Biochemist: Which surface of the flagellar assembly protein FliW, from Micrococcales, does this nanobody cover?

The target sequence is: MTGLVTFIAPPPGLSPLTEFGLEPVEEADGLYSLRSLDAPDIRLFVIDAPVYLPDYNPEVSAQQLESIGASGSDDVRVLVVTTIGDDGPSANLMAPILMHATSGEATQLILGDEWPLRMPLGA

The starting nanobody is: EVQLVESGGGVVQPGGSLRLSCAASGFTLKKSPLYWYRQAAGIERELIASIVLLIFEYYVDSVKGRFTISRDNSENTMYLQMNSLRAEDTGLYYCAAVKVVKLPSSPRKRYDYWGQGTLVTVSS

Backbone model:
């Protein structure tokens, strides 16, 4: 495990899980697995947004940054859940994960309907 | 210093084939998302093929089934195999690669690298 991710509240649908291991998928830059420490069968795949989603700049409030102990965007990583289906990989742009780069404290945001739930990657 | 160099363009008749190469230096293609773009006269540059997350290939509808993107890690080179070429495939073809680094003043900085392009002309 290369890092501990501690959510300040369980991600939607994953109550009561808050502690996850973040491990790189070594074969692909910017791809990680996010696996529950308490329920190891629960695993998500996430991408670093800058690698795959260069135009993805959702607004993040100062209150949201403070909730994970961050004072500005320099302190945080934006991770996006990706799902691989028959039509290829897609990313959930409506619900990014905001993670403090040093502490690993994280929150999953829920943005508005202007952001797609399934953005095809690579297109 | 990163350089991408395309080659393999030329003049070909409709129905013919070409294989484009993009050799990378100063940058390892193995793990990175990889892209091919084309630009026809009077039109903005268009993404036509990509490889993301190591193995997932995307193709724009106009080339799907005719073009194949690939990578040779031992030569640090990516390819675009173009079959069943049509007049509308005429244009300047570019490869592109992405590098993301952490900078002191920002959490992540994306750099986009482009080749100079190789010309493909499909004419009878």
């Amino acid at each position: 495990m290369t890092g501990l991710v501690t959510f300040i509240a369980p991600p939607p649908g994953l109550s009561p899980l808050t502690e996850f291991g973040l491990e790189p998928v070594e074969e692909a830059d910017g791809l990680y697995s996010l696996r529950s420490l308490d329920a190891p069968d629960i695993r998500l795949f996430v991408i670093d947004a800058p690698v795959y989603l260069p135009d993805y700049n959702p607004e993040v409030s100062a209150q949201q940054l403070e909730s994970i102990g961050a004072s500005g965007s320099d302190d945080v990583r934006v991770l996006v859940v990706t799902t691989i289906g028959d039509d290829g990989p897609s990313a959930n742009l409506m619900a990014p994960i905001l993670m403090h780069a040093t502490s690993g404290e994280a929150t999953q945001l829920i943005l508005g309907d202007e952001w797609p739930l399934r953005m095809p990657l690579g297109a | 210093e990163v350089q991408l160099v395309e080659s393999g363009g030329g003049v070909v008749q409709p129905g013919g084939s070409l294989r484009l190469s993009c050799a990378a230096s100063g940058f390892t293609l193995k793990k990175s998302p990889l892209y091919w773009y084309r630009q026809a006269a009077g039109i903005e540059r268009e993404l036509i093929a990509s490889i993301v997350l190591l193995i997932f290939e995307y193709y724009v509808d106009s080339v799907k089934g005719r073009f194949t993107i690939s990578r040779d890690n031992s030569e640090n080179t990516m390819y675009l195999q173009m079959n069943s070429l049509r007049a509308e495939d005429t244009g300047l073809y570019y490869c592109a690669a992405v590098k993301v680094v952490k900078l002191p003043s920002s959490p992540r900085k994306r750099y986009d690298y482009w080749g100079q392009g190789t010309l493909v002309t499909v004419s009878s």

Structural biologist: It covers an acidic target loop from E26 to D29, a largely nonpolar area around V51, Y52, I84 and P89, and the tail from L121 to A123. The binder's CDR3 also reaches the target's D48, D74 and R77. Numbering runs sequentially along each chain, without an antibody scheme. All structures and shifts in binding here come from computation, not measurement. Each variant is compared with the parent sequence, the best design up to that point.

Biochemist: What does L53K+F56Y do in the binder's CDR2?

Structural biologist: It is predicted to be severely damaging. In the parent, L53 lies against the target's L31, Y52 and P89, and F56 against its I84 and P89. The variant cannot be placed reliably, so its contacts are unknown. Putting a charge among nonpolar side chains could be costly, but this pair alone cannot separate the swaps.

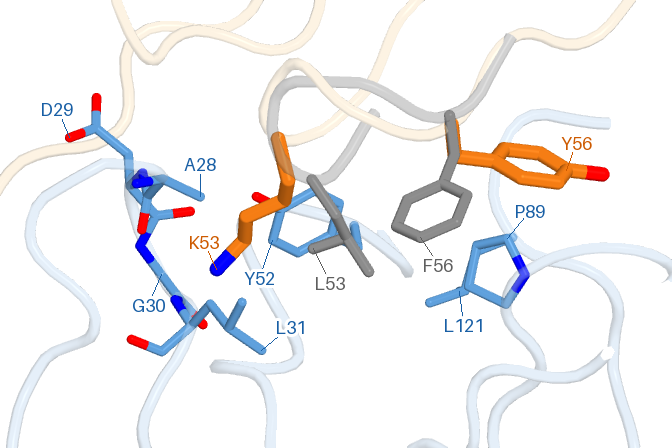
L53K+F56Y laid onto the parent's pose near target L31, Y52 and P89, with old side chains gray, new ones orange and target residues blue. The close-ups each come from a single predicted structure, whose polar contacts are dashed; some don't hold up in repeat predictions, and the text doesn't count them.

Biochemist: And P107R, in CDR3?

Structural biologist: Predicted binding is improved. Proline rests against the target's S73 and D74, whereas arginine contacts D74 and V76 and forms a salt bridge with D74. That charge pairing probably explains the gain. Elsewhere, binder R108 gains packing against target D48, and binder P33 loses target V51. P107R joins the parent sequence.

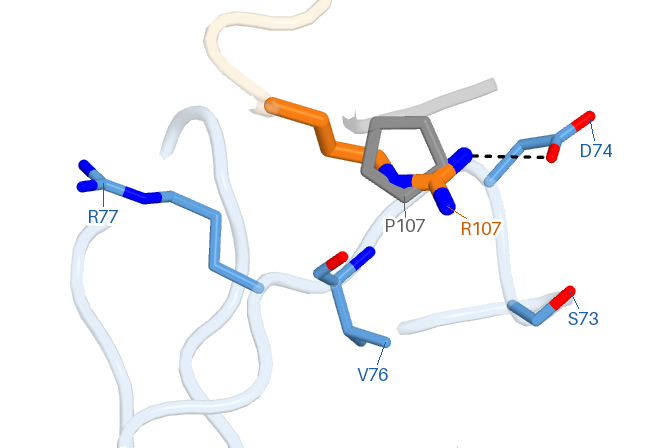
P107R beside target S73, D74, V76 and R77, with the old binder laid onto the new pose.

Biochemist: How does K31Y+Y58M fare?

Structural biologist: This pair reduces predicted binding. K31, in CDR1, runs along the target's acidic loop and hydrogen-bonds to the E26 backbone. Tyrosine keeps only the contact with E27 and the main-chain bond to D29. In CDR2, methionine at 58 trades target A123 for P89 while keeping G122. Losing a positive charge beside an acidic loop may hurt, though either swap could be responsible.

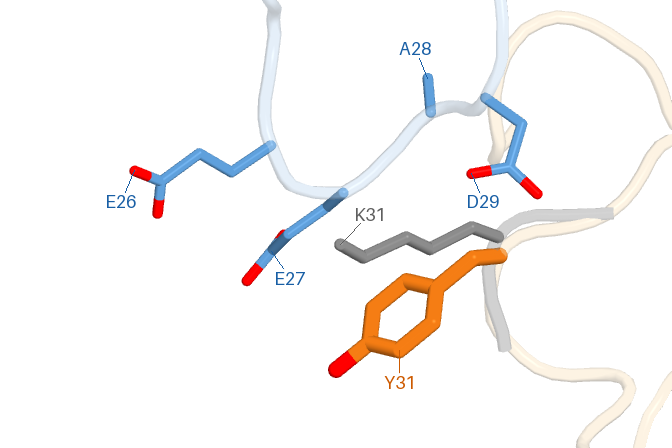
K31Y beside the target loop from E26 to D29.

Biochemist: What about P33N, in CDR1?

Structural biologist: Predicted binding is sharply reduced. P33 sits against the target's Y52, and the asparagine variant has no dependable placement. Proline offers a nonpolar ring to the aromatic side chain and restricts its own backbone, so a flexible, polar replacement may sacrifice both packing and loop shape.

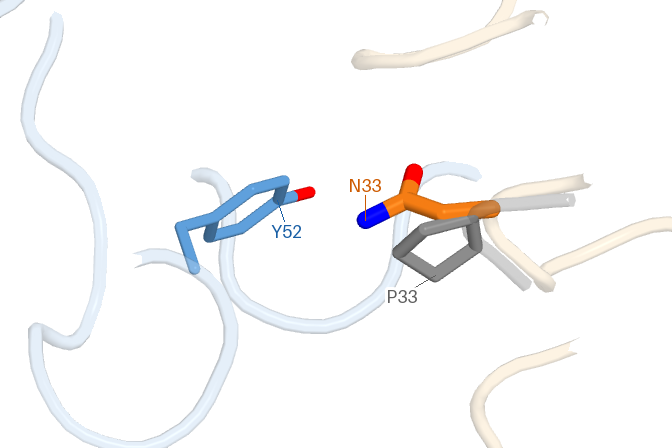
P33N next to target Y52.

Biochemist: What happens with R110Q, in CDR3?

Structural biologist: The swap is predicted to be highly damaging. R110 lies along the target's P50, V51 and P54 and donates a hydrogen bond to the V51 backbone. No trustworthy complex emerges with glutamine, which is neutral and perhaps too short to do both jobs.

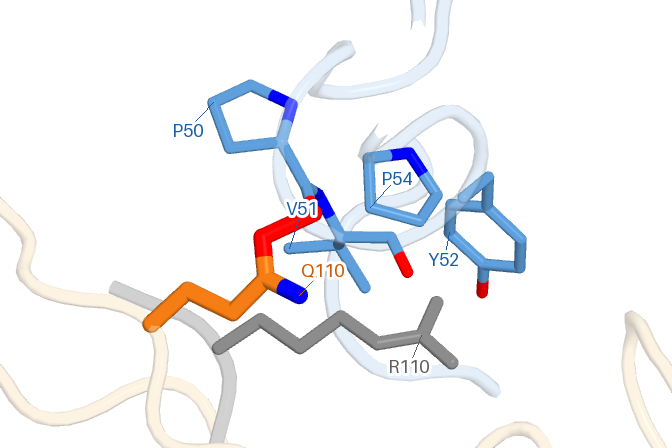
R110Q with target P50, V51, Y52 and P54.

Biochemist: And R108L, in the same loop?

Structural biologist: That is predicted to be strongly advantageous. Arginine makes a salt bridge with target D48 and a hydrogen bond to Y32, but it also sits near the target's positive R77. Leucine gives up those polar bonds and packs against D48 and V51. Relief from repulsion, together with nonpolar contact, seems to outweigh the loss, which shows why a salt bridge must be judged with its neighbours. The parent sequence now carries P107R+R108L.

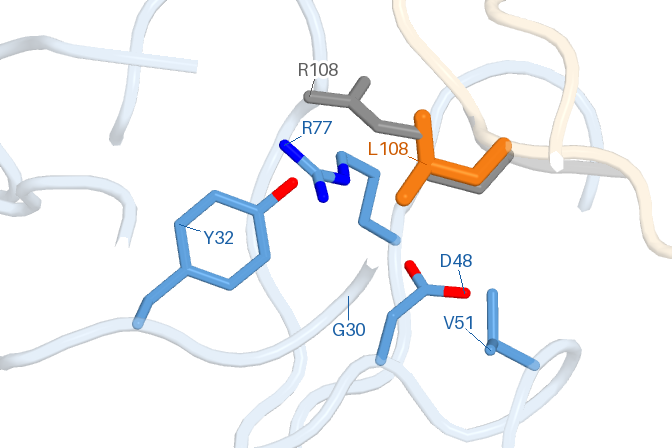
R108L among target Y32, D48, V51 and R77.

Biochemist: What does R110K give?

Structural biologist: A large reduction in predicted binding. The parent's arginine still spans target P50, V51 and P54 and bonds to the V51 backbone, while the lysine variant's position is uncertain. Since lysine keeps the charge, the site appears to need arginine's reach or its flat, hydrogen-bonding guanidinium group.

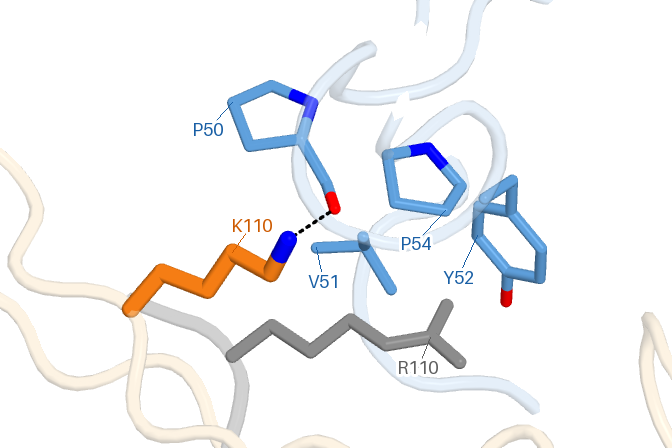
R110K with target P50, V51, Y52 and P54.

Biochemist: How about V52I, in the binder's CDR2?

Structural biologist: It is predicted to be tolerated. Both side chains rest on L121 and G122 in the target's tail, so the extra carbon finds no new partner. The parent keeps valine.

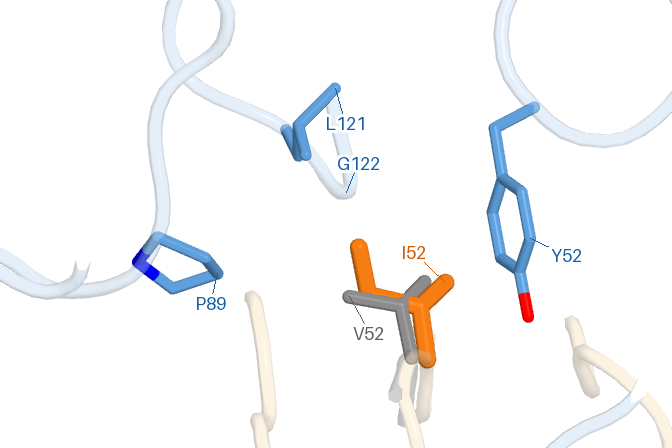
V52I near target Y52, P89, L121 and G122.

Biochemist: What comes of S105Y+L108K, in CDR3?

Structural biologist: Predicted binding is greatly reduced. S105 only grazes target D74 and A101, while tyrosine settles against A101 and T102. Lysine at 108 keeps leucine's contacts and restores the bonds to target D48 and Y32, but returns a positive charge to the vicinity of R77. Binder R107 also loses target V76. Renewed repulsion would fit the arginine result, although S105Y may contribute.

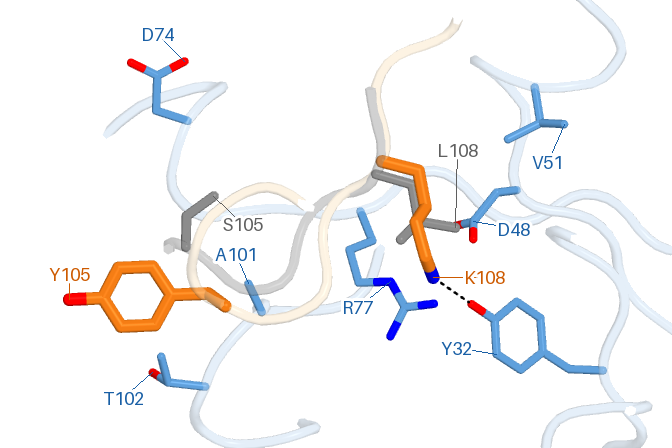
S105Y+L108K with target Y32, D48, R77, A101 and T102.

Biochemist: And L54G+K102E?

Structural biologist: Together they are predicted to be advantageous. In CDR2, L54 leans on target E27, whereas glycine just brushes E27 and A28. In CDR3, K102 has no consistent partner, and glutamate scarcely reaches target M1. These contacts do not explain the gain, and neither swap can be credited alone. Both enter the parent sequence.

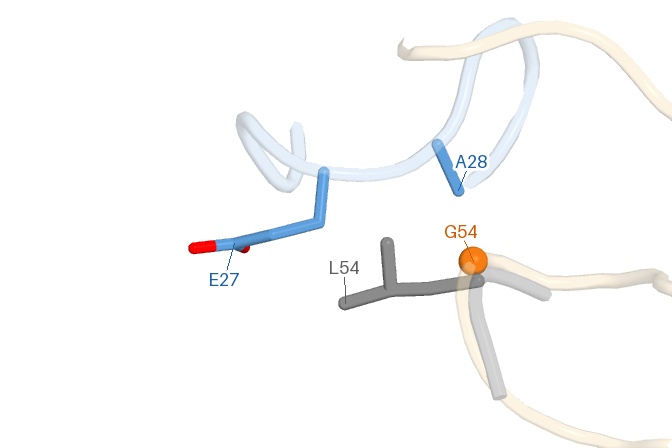
L54G beside target E27 and A28.

Biochemist: Where does Y58P+L108M leave things?

Structural biologist: Predicted binding is essentially unchanged. Proline at 58 keeps target G122 but loses A123, and methionine at 108 keeps target D48 but loses V51. Binder S50 moves its hydrogen bond from the G122 backbone to that of A123, suggesting some give around the tail. Methionine, like leucine, brings no charge near target R77. Neither swap is carried forward.

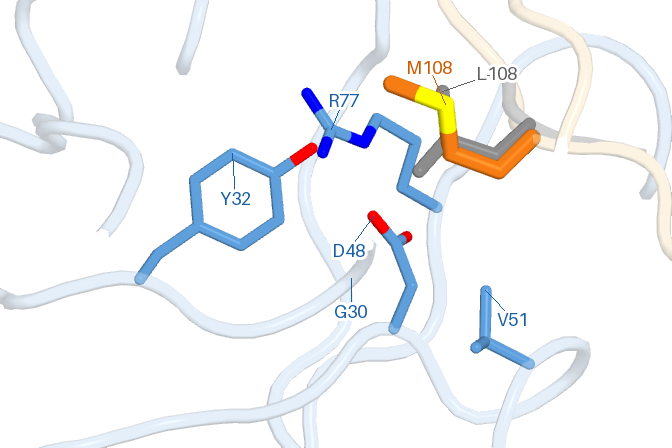
L108M among target Y32, D48, V51 and R77.

Biochemist: What is the effect of K31F?

Structural biologist: It is predicted to be damaging. Phenylalanine still touches target E26, E27 and D29 and retains the main-chain bond to D29. However, it loses the A28 contact and both the salt bridge and hydrogen bond to E26. An uncharged ring seems a poorer match for this acidic loop, consistent with the variant containing K31Y.

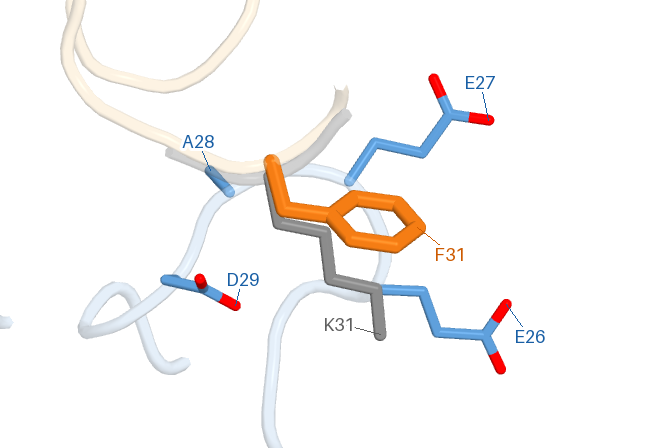
K31F against target E26, E27, A28 and D29.

Biochemist: And F56Y by itself?

Structural biologist: The prediction is that it is tolerated. Either ring lies against target I84 and P89. Binder K31 loses its salt bridge to target E26 without evident cost. This points to L53K as the likely problem in L53K+F56Y, although the parent sequence has since changed. F56 stays.

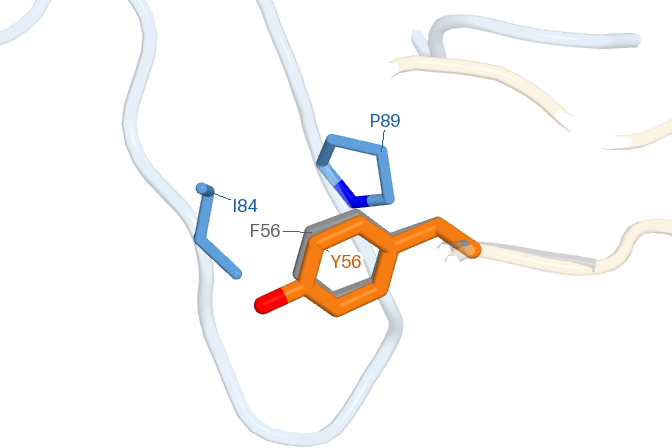
F56Y beside target I84 and P89.

Biochemist: How does F56K+Y58M compare?

Structural biologist: Predicted binding is reduced. Lysine gives up the ring's packing against target I84 and P89 and only skims D86. Methionine at 58 contacts target G88, P89 and A123 but loses G122, and binder I55 picks up target I84. Loss of the aromatic contact at 56 is a plausible cause, but the swaps are not separated.

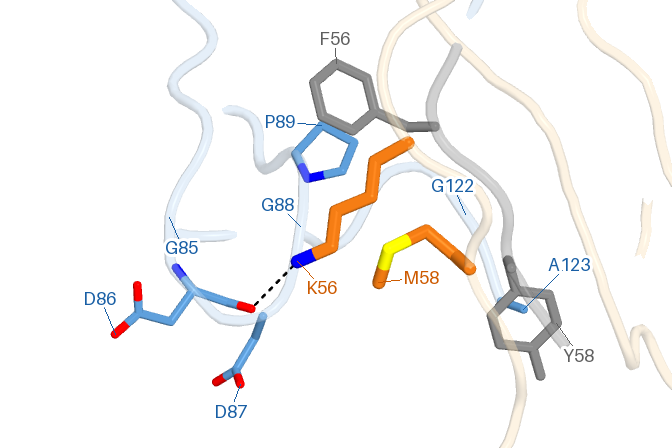
F56K+Y58M with target D86, G88, P89, G122 and A123.

Biochemist: What about K31R?

Structural biologist: It leaves predicted binding about the same. Arginine covers target E26 through D29 as lysine does and keeps the main-chain bond to D29. It loses the hydrogen bond to E26, and its salt bridge moves from E26 to D29. The loop seems to welcome a long, positive side chain without requiring one particular pairing. The parent retains K31.

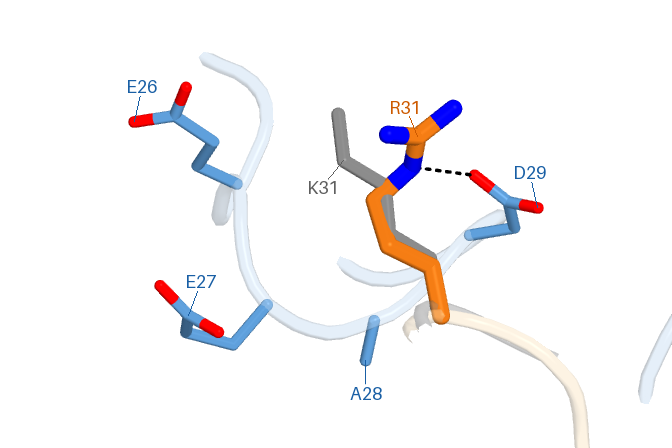
K31R along the target loop from E26 to D29.

Biochemist: Which design ranks highest overall?

Structural biologist: The one carrying L54G+K102E+P107R+R108L. Its predicted binding is greatly improved over the start, and its interface is modelled with confidence.

Its sequence is: EVQLVESGGGVVQPGGSLRLSCAASGFTLKKSPLYWYRQAAGIERELIASIVLGIFEYYVDSVKGRFTISRDNSENTMYLQMNSLRAEDTGLYYCAAVKVVELPSSRLKRYDYWGQGTLVTVSS

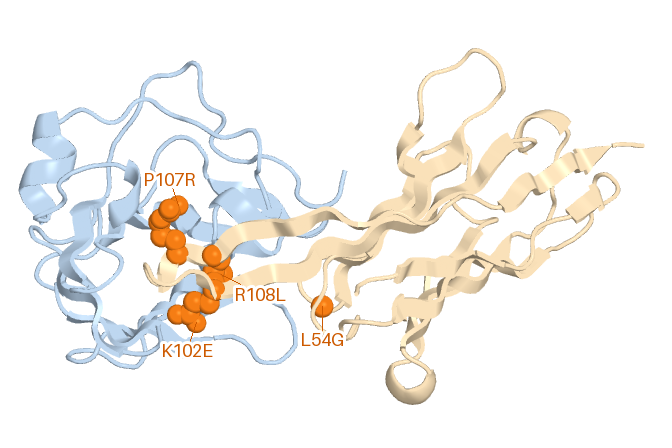
The whole final complex, with the target pale blue, the binder pale orange and side chains that differ from the start as orange spheres.

Biochemist: So what does this target want from a binder?

Structural biologist: The predictions favor positive charge in specific places: lysine or arginine at binder position 31 along the acidic loop, and arginine at 107 beside target D74. At 110 they favor arginine itself, bonded to the target's V51 backbone. At 108 they prefer an uncharged, nonpolar side chain such as leucine, probably because target R77 is close.

For the nonpolar surface, they support binder P33 against target Y52, leucine at 53, and an aromatic ring at 56 against target I84 and P89. Binder positions 52 and 58, facing the tail, appear to allow some variation, while G54 and E102 are supported only as a pair. The predictions argue against aromatics at 31, asparagine at 33, and glutamine or lysine at 110. They also disfavor positive charge at 108 and, less certainly, lysine at 53 or 56.